A single glutamate sits at the centre of this helical site, and four side chains of the starting binder converge on it. The target is an RNA polymerase sequence from Ornithinimicrobiaceae, possibly one domain of the protein; the binder is a 64-residue minibinder.

Target: MRSTHEQEFAEFFDSSSPRLLSAAWMLTGDGHVAEELVQEALARTYARWGRVRRGNPAAYTRRTIVNLHTDRWRKRRREVLTDTVPERPTADDPLSVDLVRALARLPRRERECVVLRHYLDLSEAETARTLGVGVGSVKKYAMNGRRALRELLEGVESHD

Starting binder: MSKKEEFKKARKRWREESKKNREEYQEKVRLAGSREEREEAREEYLRKFHDNSMRQLEDLKKIQ

In silico complex, binder last:
């Protein structure tokens, strides 16, 4: 039997989970990791629903996904000299093979800024804070990322 | 069974079902001959992810 709070959360989850999962795939390029990030973020949002429901649950959940992603990335970076730890997207992702492949070809900061700014609708300031970079850098990364993504997607359309 | 063991069991079930769902999606996309077939596979993947994840949250609530 569901309470009013549980029904509100279910409606939030129904409306948000497809987009959240899409963003996690875009950030990570790995369906297993993406699913784990989204489920953990939703579980944290659910556990705090009483407080979170009075604010902006979508923003809270998005920030949680990004923070979990950043923590995972930081941990893996400490294990290697570069950020080339396998993050290659597969051809069979659930959202768009071409888009995820194109995003994976961007430099990490450009990919992160494009996804956060333009798919998740975070402000430049929120993006900067989340990634630990300056707002000017976010503007530049997002602009360069959009340009590169457009060129890659046009090139993919003309390829076999 | 302890609460810790119940949480672990619930998480394992969720992970196994998630992997099955993703693998089914991947196979359907591989075999798809049209955009419509790929979109249908995507919609099914997302629906199953949603259902599995809601069940997980309900299971965790029962354990407290």
């Amino acid at each position: 039997m569901r309470s009013t709070h549980e029904q509100e959360f279910a409606e939030f989850f129904d409306s948000s989970s497809p987009r959240l999962l899409s963003a996690a795939w875009m950030l990570t390029g790995d369906g297993h990791v993406a699913e784990e990030l989204v489920q953990e973020a939703l579980a944290r949002t659910y556990a705090r629903w009483g407080r979170v429901r009075r604010g902006n649950p979508a923003a809270y959940t998005r920030r949680t996904i990004v923070n979990l992603h950043t923590d995972r990335w930081r941990k893996r970076r400490r294990e290697v000299l570069t950020d080339t730890v396998p993050e290659r997207p597969t051809a069979d992702d659930p959202l768009s093979v071409d888009l995820v492949r194109a995003l994976a070809r961007l430099p990490r900061r450009e990919r992160e800024c494009v996804v956060l700014r333009h798919y998740l609708d975070l402000s430049e300031a929120e993006t900067a804070r989340t990634l630990g970079v300056g707002v000017g850098s976010v503007k530049k990364y997002a602009m360069n990322g959009r340009r590169a993504l457009r060129e890659l997607l046009e090139g993919v359309e003309s390829h076999d | 069974m302890s609460k810790k063991e119940e949480f672990k069991k619930a998480r394992k079930r969720w992970r196994e079902e998630s992997k099955k769902n993703r693998e089914e999606y991947q196979e359907k996309v591989r075999l798809a001959g049209s955009r419509e077939e790929r979109e249908e596979a995507r919609e099914e993947y997302l629906r199953k992810f949603h259902d599995n994840s809601m069940r997980q949250l309900e299971d965790l609530k029962k354990i407290q």

That glutamate is target Glu35. Binder Trp14, Arg22, Tyr45 and Phe49 all contact it, the first two from helix 1 and the others from helix 2. Nearby, the target offers a greasy patch (Phe9, Phe13, Leu21) and more acids (Glu6, Asp14, Glu36). All structures and outcomes here are computed, not measured: each effect comes from comparing a model's predictions for the interface before and after a change. The starting binder is the first current lead.

## Candidate 1: positions 45 and 49

The mutations are p.Tyr45Phe and p.Phe49Asn, both in helix 2. In the lead, Tyr45 touches target Leu21 and Pro94 and hydrogen-bonds to Glu35, while Phe49 lies against Leu21, Glu35 and Val38.

When the pair is introduced into the current lead, predicted binding to the target declines sharply, so the lead stays. Phe45 now touches Leu95, and Asn49 only grazes Leu21 and Glu35. Probably a small polar side chain is a poor substitute for an aromatic ring here, though the two mutations are not separated.

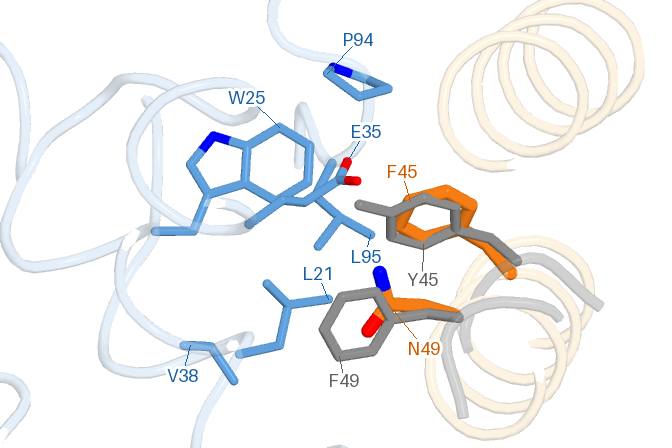
Binder p.Tyr45Phe and p.Phe49Asn near target Leu21, Glu35, Val38 and Leu95, with old side chains gray, new ones orange and target residues blue. Here and below, any dashes link polar atoms that lie close in one sampled model; the description keeps to bonds found in a majority of the models.

## Candidate 2: positions 25 and 45

The mutations are p.Tyr25Leu in helix 1 and p.Tyr45Phe in helix 2. Tyr25 rests on target Pro94 and hydrogen-bonds to its backbone; Tyr45 has the contacts described above.

For this variant, the predicted binding affinity declines by a large margin, and the lead is kept. Leu25 still touches Pro94 and Phe45 touches Glu35, but both hydrogen bonds are gone. Losing two hydroxyls plausibly contributes; which loss matters more is unresolved.

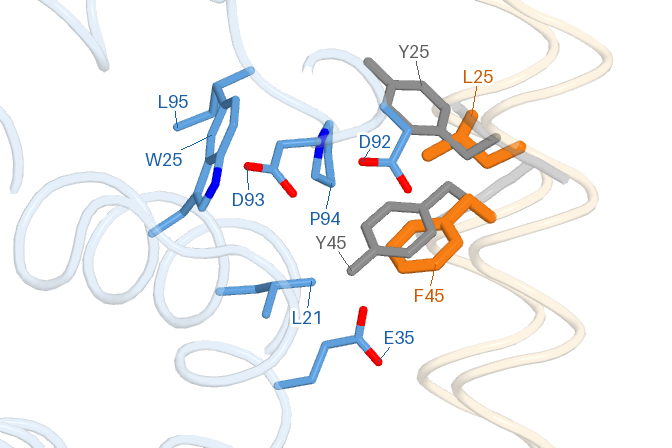
Binder p.Tyr25Leu and p.Tyr45Phe near target Glu35, Pro94 and Leu95.

## Candidate 3: positions 50 and 61

The mutations are p.His50Ile and p.Lys61His, both in helix 2. His50 touches target Phe13 and Asp14; Lys61 forms a salt bridge with Glu6.

Mutation: p.His50Ile with p.Lys61His | predicted binding call: unchanged relative to the current lead, which stays. Ile50 keeps both contacts and adds Ser17. His61 gives up the salt bridge and touches Tyr46 instead, while binder Gln56 gains a hydrogen bond to Gln39. The new contacts may offset the lost charge pairing.

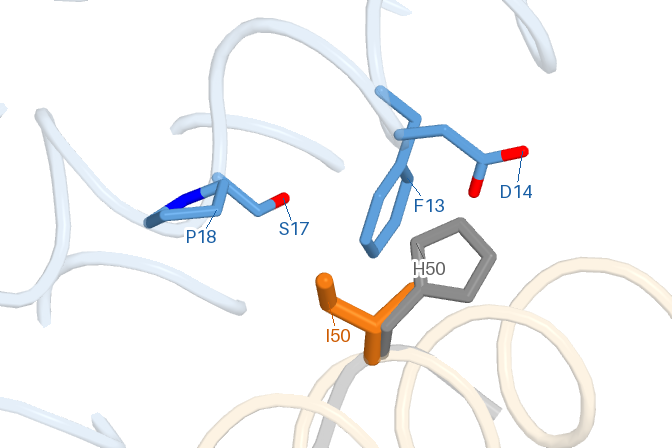
Binder p.His50Ile near target Phe13, Asp14 and Ser17.

## Candidate 4: positions 26 and 42

The mutations are p.Gln26Glu in helix 1 and p.Arg42Lys in helix 2. Gln26 touches target Asp92, and Arg42 touches Leu95.

There is reason to expect that this pair makes binding neither stronger nor weaker, so the lead does not change. Glu26 moves to Pro94, and Lys42 still touches Leu95. Elsewhere, binder Tyr45 both packs against and hydrogen-bonds to target Trp25. Arginine to lysine preserves the positive charge, which may be why position 42 accepts it.

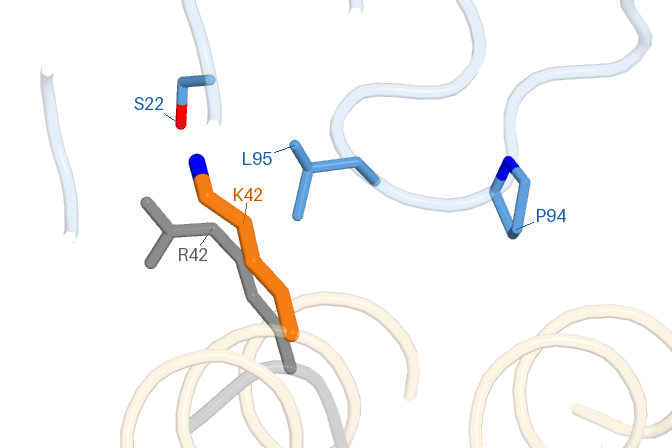
Binder p.Arg42Lys near target Ser22, Pro94 and Leu95.

## Candidate 5: positions 25 and 49

The mutations are p.Tyr25Phe and p.Phe49Leu. Tyr25 still has its contact and hydrogen bond at target Pro94; Phe49 still spans Leu21, Glu35 and Val38.

When both enter the current lead, binding is predicted to fall steeply, and the lead remains. Phe25 keeps touching Pro94 without the hydrogen bond. Leu49 reaches only Glu35, and binder Trp14 gains a hydrogen bond to Gln39. Leucine is smaller than phenylalanine and not aromatic, which may explain the lost coverage.

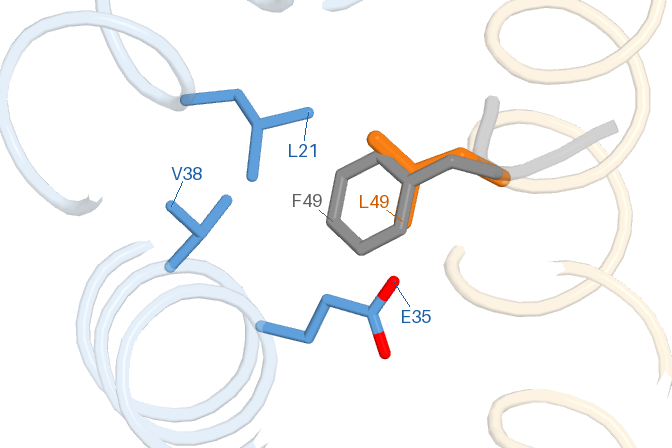
Binder p.Phe49Leu near target Leu21, Glu35 and Val38.

## Candidate 6: positions 11 and 58

The mutations are p.Arg11Phe in helix 1 and p.Glu58Arg in helix 2. Arg11 only skims target Glu40, whereas Glu58 forms a salt bridge with Arg2.

For this variant, the predicted affinity declines plainly, and the lead holds. Phe11 finds no lasting contact, Arg58 sits near the like-charged Arg2, and binder Tyr25 loses its hold on Pro94. Repulsion between two arginines is a likely contributor.

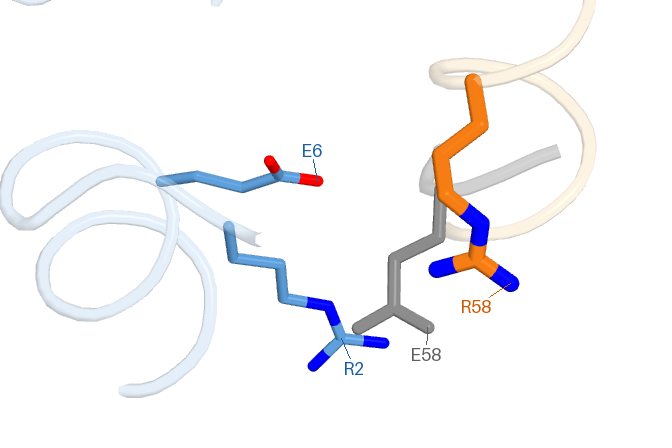
Binder p.Glu58Arg near target Arg2 and Glu6.

## Candidate 7: positions 22 and 45

The mutations are p.Arg22Leu and p.Tyr45Trp. Arg22 lies against target Gly31, His32 and Glu35, with a salt bridge to Glu35; Tyr45 hydrogen-bonds to the same glutamate.

Mutation: p.Arg22Leu with p.Tyr45Trp | predicted binding call: strongly weakened relative to the current lead, which is retained. The model does not settle on a trustworthy placement, so there are no new contacts to interpret. Leucine cannot pair with the glutamate's charge, a plausible part of the loss.

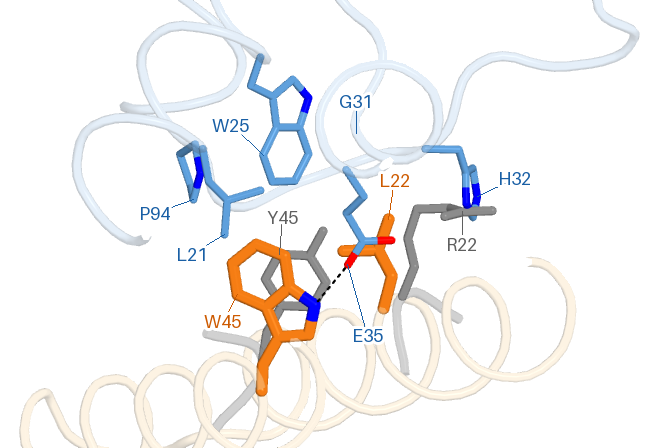
Binder p.Arg22Leu and p.Tyr45Trp near target Leu21, Gly31, His32 and Glu35.

## Candidate 8: positions 46 and 61

The mutations are p.Leu46Lys and p.Lys61Met, both in helix 2. Leu46 touches target Pro18, and Lys61 has its salt bridge with Glu6.

There is reason to expect much weaker binding from this pair, and the lead stays. The whole binder shifts. Lys46 hydrogen-bonds to Ser22, Met61 touches Glu6 and Tyr46, and binder Tyr25 and Tyr45 both move onto target Trp25. These contacts do not readily explain so large a drop.

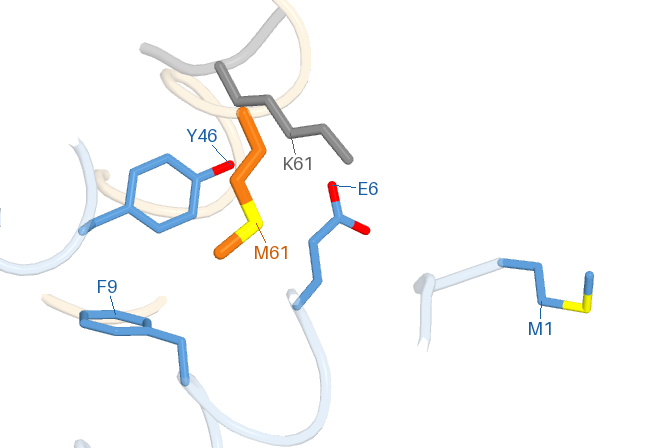
Binder p.Lys61Met near target Met1, Glu6, Phe9 and Tyr46.

## Candidate 9: positions 45 and 49

The mutations are p.Tyr45Leu and p.Phe49Ile. The residues replaced are the aromatic pair around target Leu21 and Glu35.

When they are introduced into the current lead, predicted binding declines heavily, and the lead is unchanged. No reliable pose emerges, so new contacts cannot be read. Both aromatic rings are lost together, which plausibly hurts, but the pair does not show how the cost is divided.

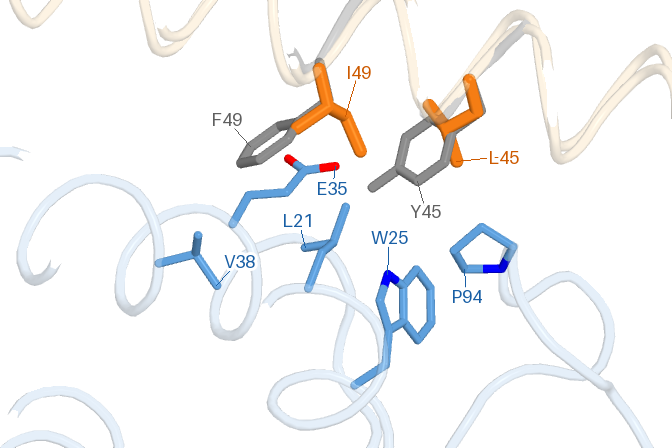
Binder p.Tyr45Leu and p.Phe49Ile, laid onto the earlier design's pose, near target Leu21, Trp25, Glu35 and Val38.

## Candidate 10: positions 25 and 58

The mutations are p.Tyr25Gln and p.Glu58Tyr. Tyr25 holds target Pro94, and Glu58 holds Arg2 through a salt bridge.

For this variant, the predicted affinity holds steady, so the lead stands. Gln25 still touches Pro94 and Tyr58 still touches Arg2, though the hydrogen bond and salt bridge are gone. Binder Gln26 gains a hydrogen bond to Asp93, and Val29 touches Asp92. These gains may balance the losses.

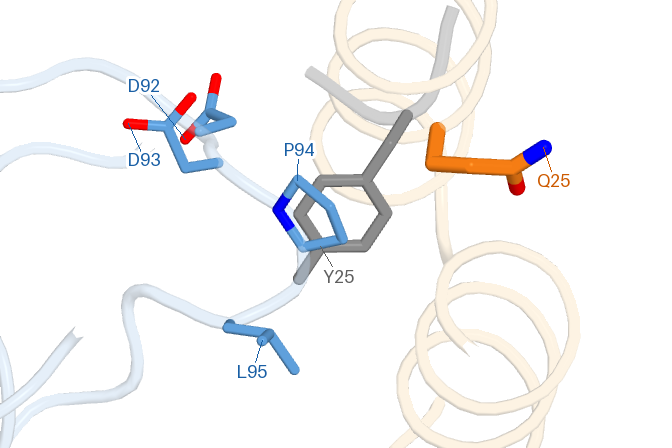
Binder p.Tyr25Gln near target Asp92, Asp93, Pro94 and Leu95.

## Candidate 11: positions 26 and 50

The mutations are p.Gln26Leu and p.His50Lys. Gln26 touches target Asp92; His50 touches Phe13 and Asp14.

Mutation: p.Gln26Leu with p.His50Lys | predicted binding call: improved relative to the current lead. Both mutations carry forward in a new lead. Leu26 has no lasting target contact. Lys50 keeps Phe13 and Asp14 and adds a salt bridge to Asp14, while the Ser53 backbone and Gln56 gain hydrogen bonds to target Gln39. Opposite charges at Lys50 and Asp14 offer the likeliest reason.

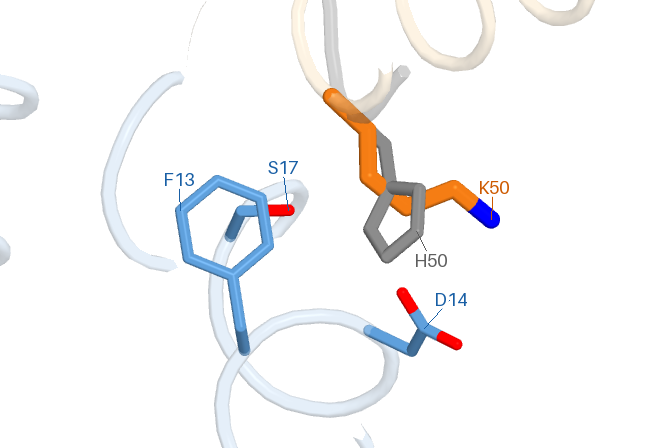
Binder p.His50Lys near target Phe13, Asp14 and Ser17.

## Candidate 12: positions 25 and 54

The mutations are p.Tyr25Phe and p.Met54Tyr. In the new lead, Tyr25 merely brushes target Leu95. Met54 lies against Phe9, Ala10 and Phe13.

There is reason to expect that this pair makes binding stronger, and both mutations join the lead. Phe25 just grazes target Trp25. Tyr54 keeps all three of Met54's contacts, although the two hydrogen bonds to Gln39 gained with the previous candidate disappear. An aromatic side chain may suit the phenylalanines at this patch better than methionine does.

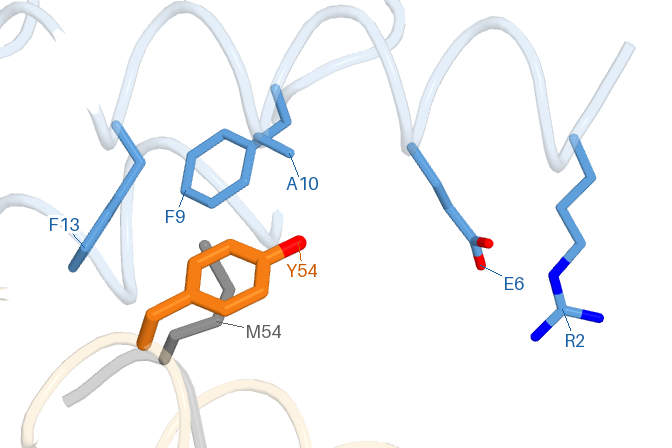
Binder p.Met54Tyr near target Phe9, Ala10 and Phe13.

## Candidate 13: positions 42 and 56

The mutations are p.Arg42Glu and p.Gln56Tyr. Arg42 now hydrogen-bonds to target Ser22, and Gln56 touches Gln39.

When the pair enters the current lead, predicted binding holds steady, and the lead is not replaced. Glu42 touches Leu95, Ser96 and Val97 and hydrogen-bonds to the Val97 backbone. Tyr56 stays on Gln39, and binder Arg11 gains a salt bridge to Glu36. New polar contacts may compensate for the lost one at Ser22.

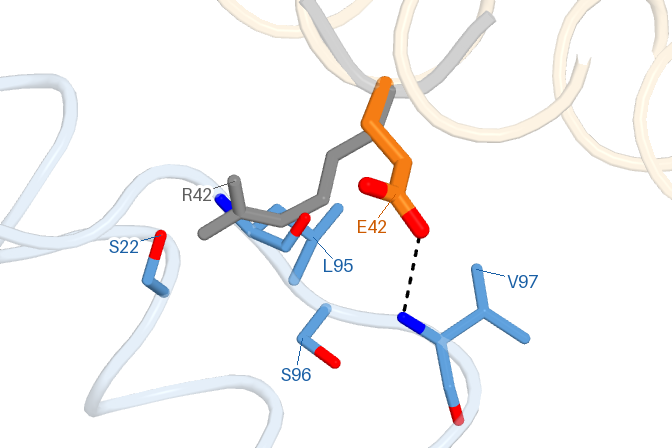
Binder p.Arg42Glu near target Ser22, Leu95, Ser96 and Val97.

## Candidate 14: positions 46 and 56

The mutations are p.Leu46Lys and p.Gln56Tyr. Leu46 touches target Pro18 and Leu21; Gln56 touches Gln39.

For this variant, the predicted affinity is essentially unchanged, and the lead stays. Lys46 keeps Pro18 but loses Leu21, and Tyr56 still touches Gln39. Lys50 loses its salt bridge to Asp14, while Arg11 gains one to Glu36. That exchange of charge pairs may help explain the balance.

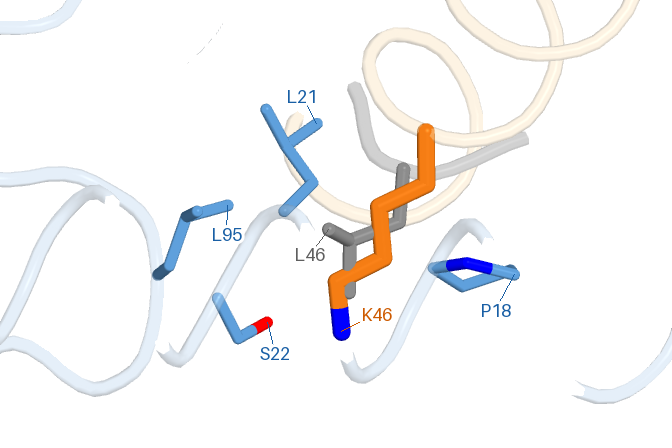
Binder p.Leu46Lys near target Pro18, Leu21 and Ser22.

## Candidate 15: positions 22 and 50

The mutations are p.Arg22Tyr and p.Lys50Leu. Arg22 has its salt bridge with target Glu35, and Lys50 has one with Asp14.

Mutation: p.Arg22Tyr with p.Lys50Leu | predicted binding call: greatly weakened relative to the current lead, which remains. Tyr22 touches Gly31, His32 and Leu95 but not Glu35; Leu50 touches Phe13, Ser17 and Pro18 but not Asp14. Removing two positive charges that face acids is the probable problem, with the shares unknown.

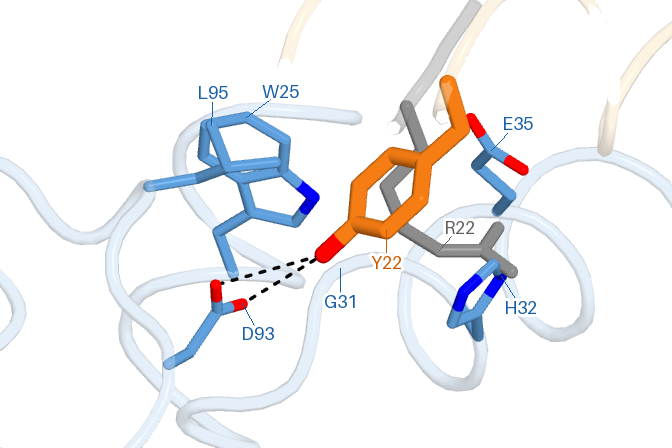
Binder p.Arg22Tyr near target Gly31, His32, Glu35 and Leu95.

## Candidate 16: positions 14 and 15

The mutations are p.Trp14Arg and p.Arg15His, both in helix 1. Trp14 covers target Glu35, Glu36 and Gln39, and Arg15 forms a salt bridge with Glu36.

There is reason to expect far weaker binding from this pair, so the lead is kept. Neither new side chain makes a lasting contact, and Lys50 loses its salt bridge to Asp14. Arginine lacks tryptophan's broad aromatic surface, which may be part of the cost.

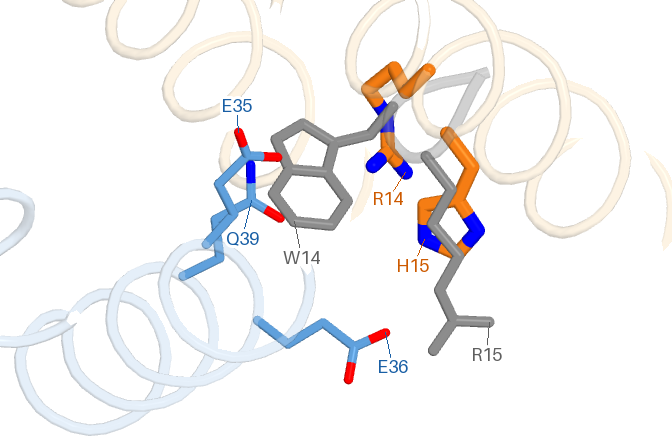
Binder p.Trp14Arg and p.Arg15His near target Glu35, Glu36 and Gln39.

## Where the lead ends

The best design is the lead from candidate 12, predicted to bind better than the starting binder. It carries p.Tyr25Phe, p.Gln26Leu, p.His50Lys and p.Met54Tyr.

Final binder: MSKKEEFKKARKRWREESKKNREEFLEKVRLAGSREEREEAREEYLRKFKDNSYRQLEDLKKIQ

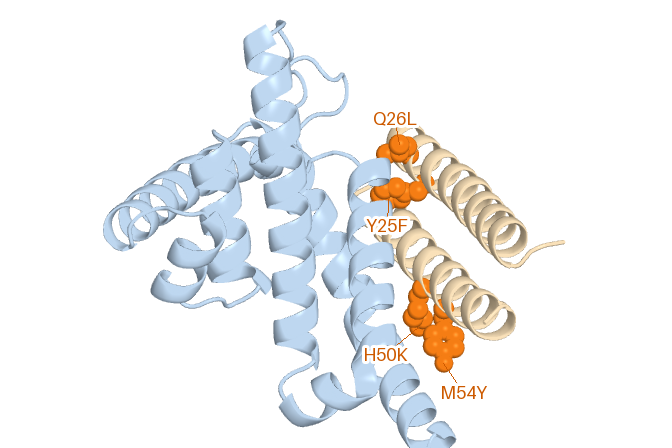
The whole final complex, target pale blue and binder pale orange, with the side chains that differ from the start as orange spheres.

## What this target wants

The predictions favor a binder that surrounds target Glu35 with aromatic and positively charged side chains. Tyrosine at 45 and phenylalanine at 49 look hard to replace: every variant that changes either is predicted to lose heavily, though always alongside a second mutation. Arginine at 22 suits Glu35, and both variants without it fall sharply. Trp14 and Arg15 also appear valuable, but they are tested only together.

At position 50, lysine opposite Asp14 is favored; isoleucine is tolerated in place of histidine, whereas leucine in place of lysine appears in a steep loss. Tyrosine at 54 suits the Phe9 and Phe13 patch, with the caveat that its gain is shared with p.Tyr25Phe. Positions 42 and 56 are more permissive in the pairs tried. Position 46 is unclear, since lysine there accompanies both a large loss and no change.

The predictions advise against removing positive charge that faces the target's acids, trading the aromatics at 45 and 49 for other side chains, or placing an arginine near target Arg2.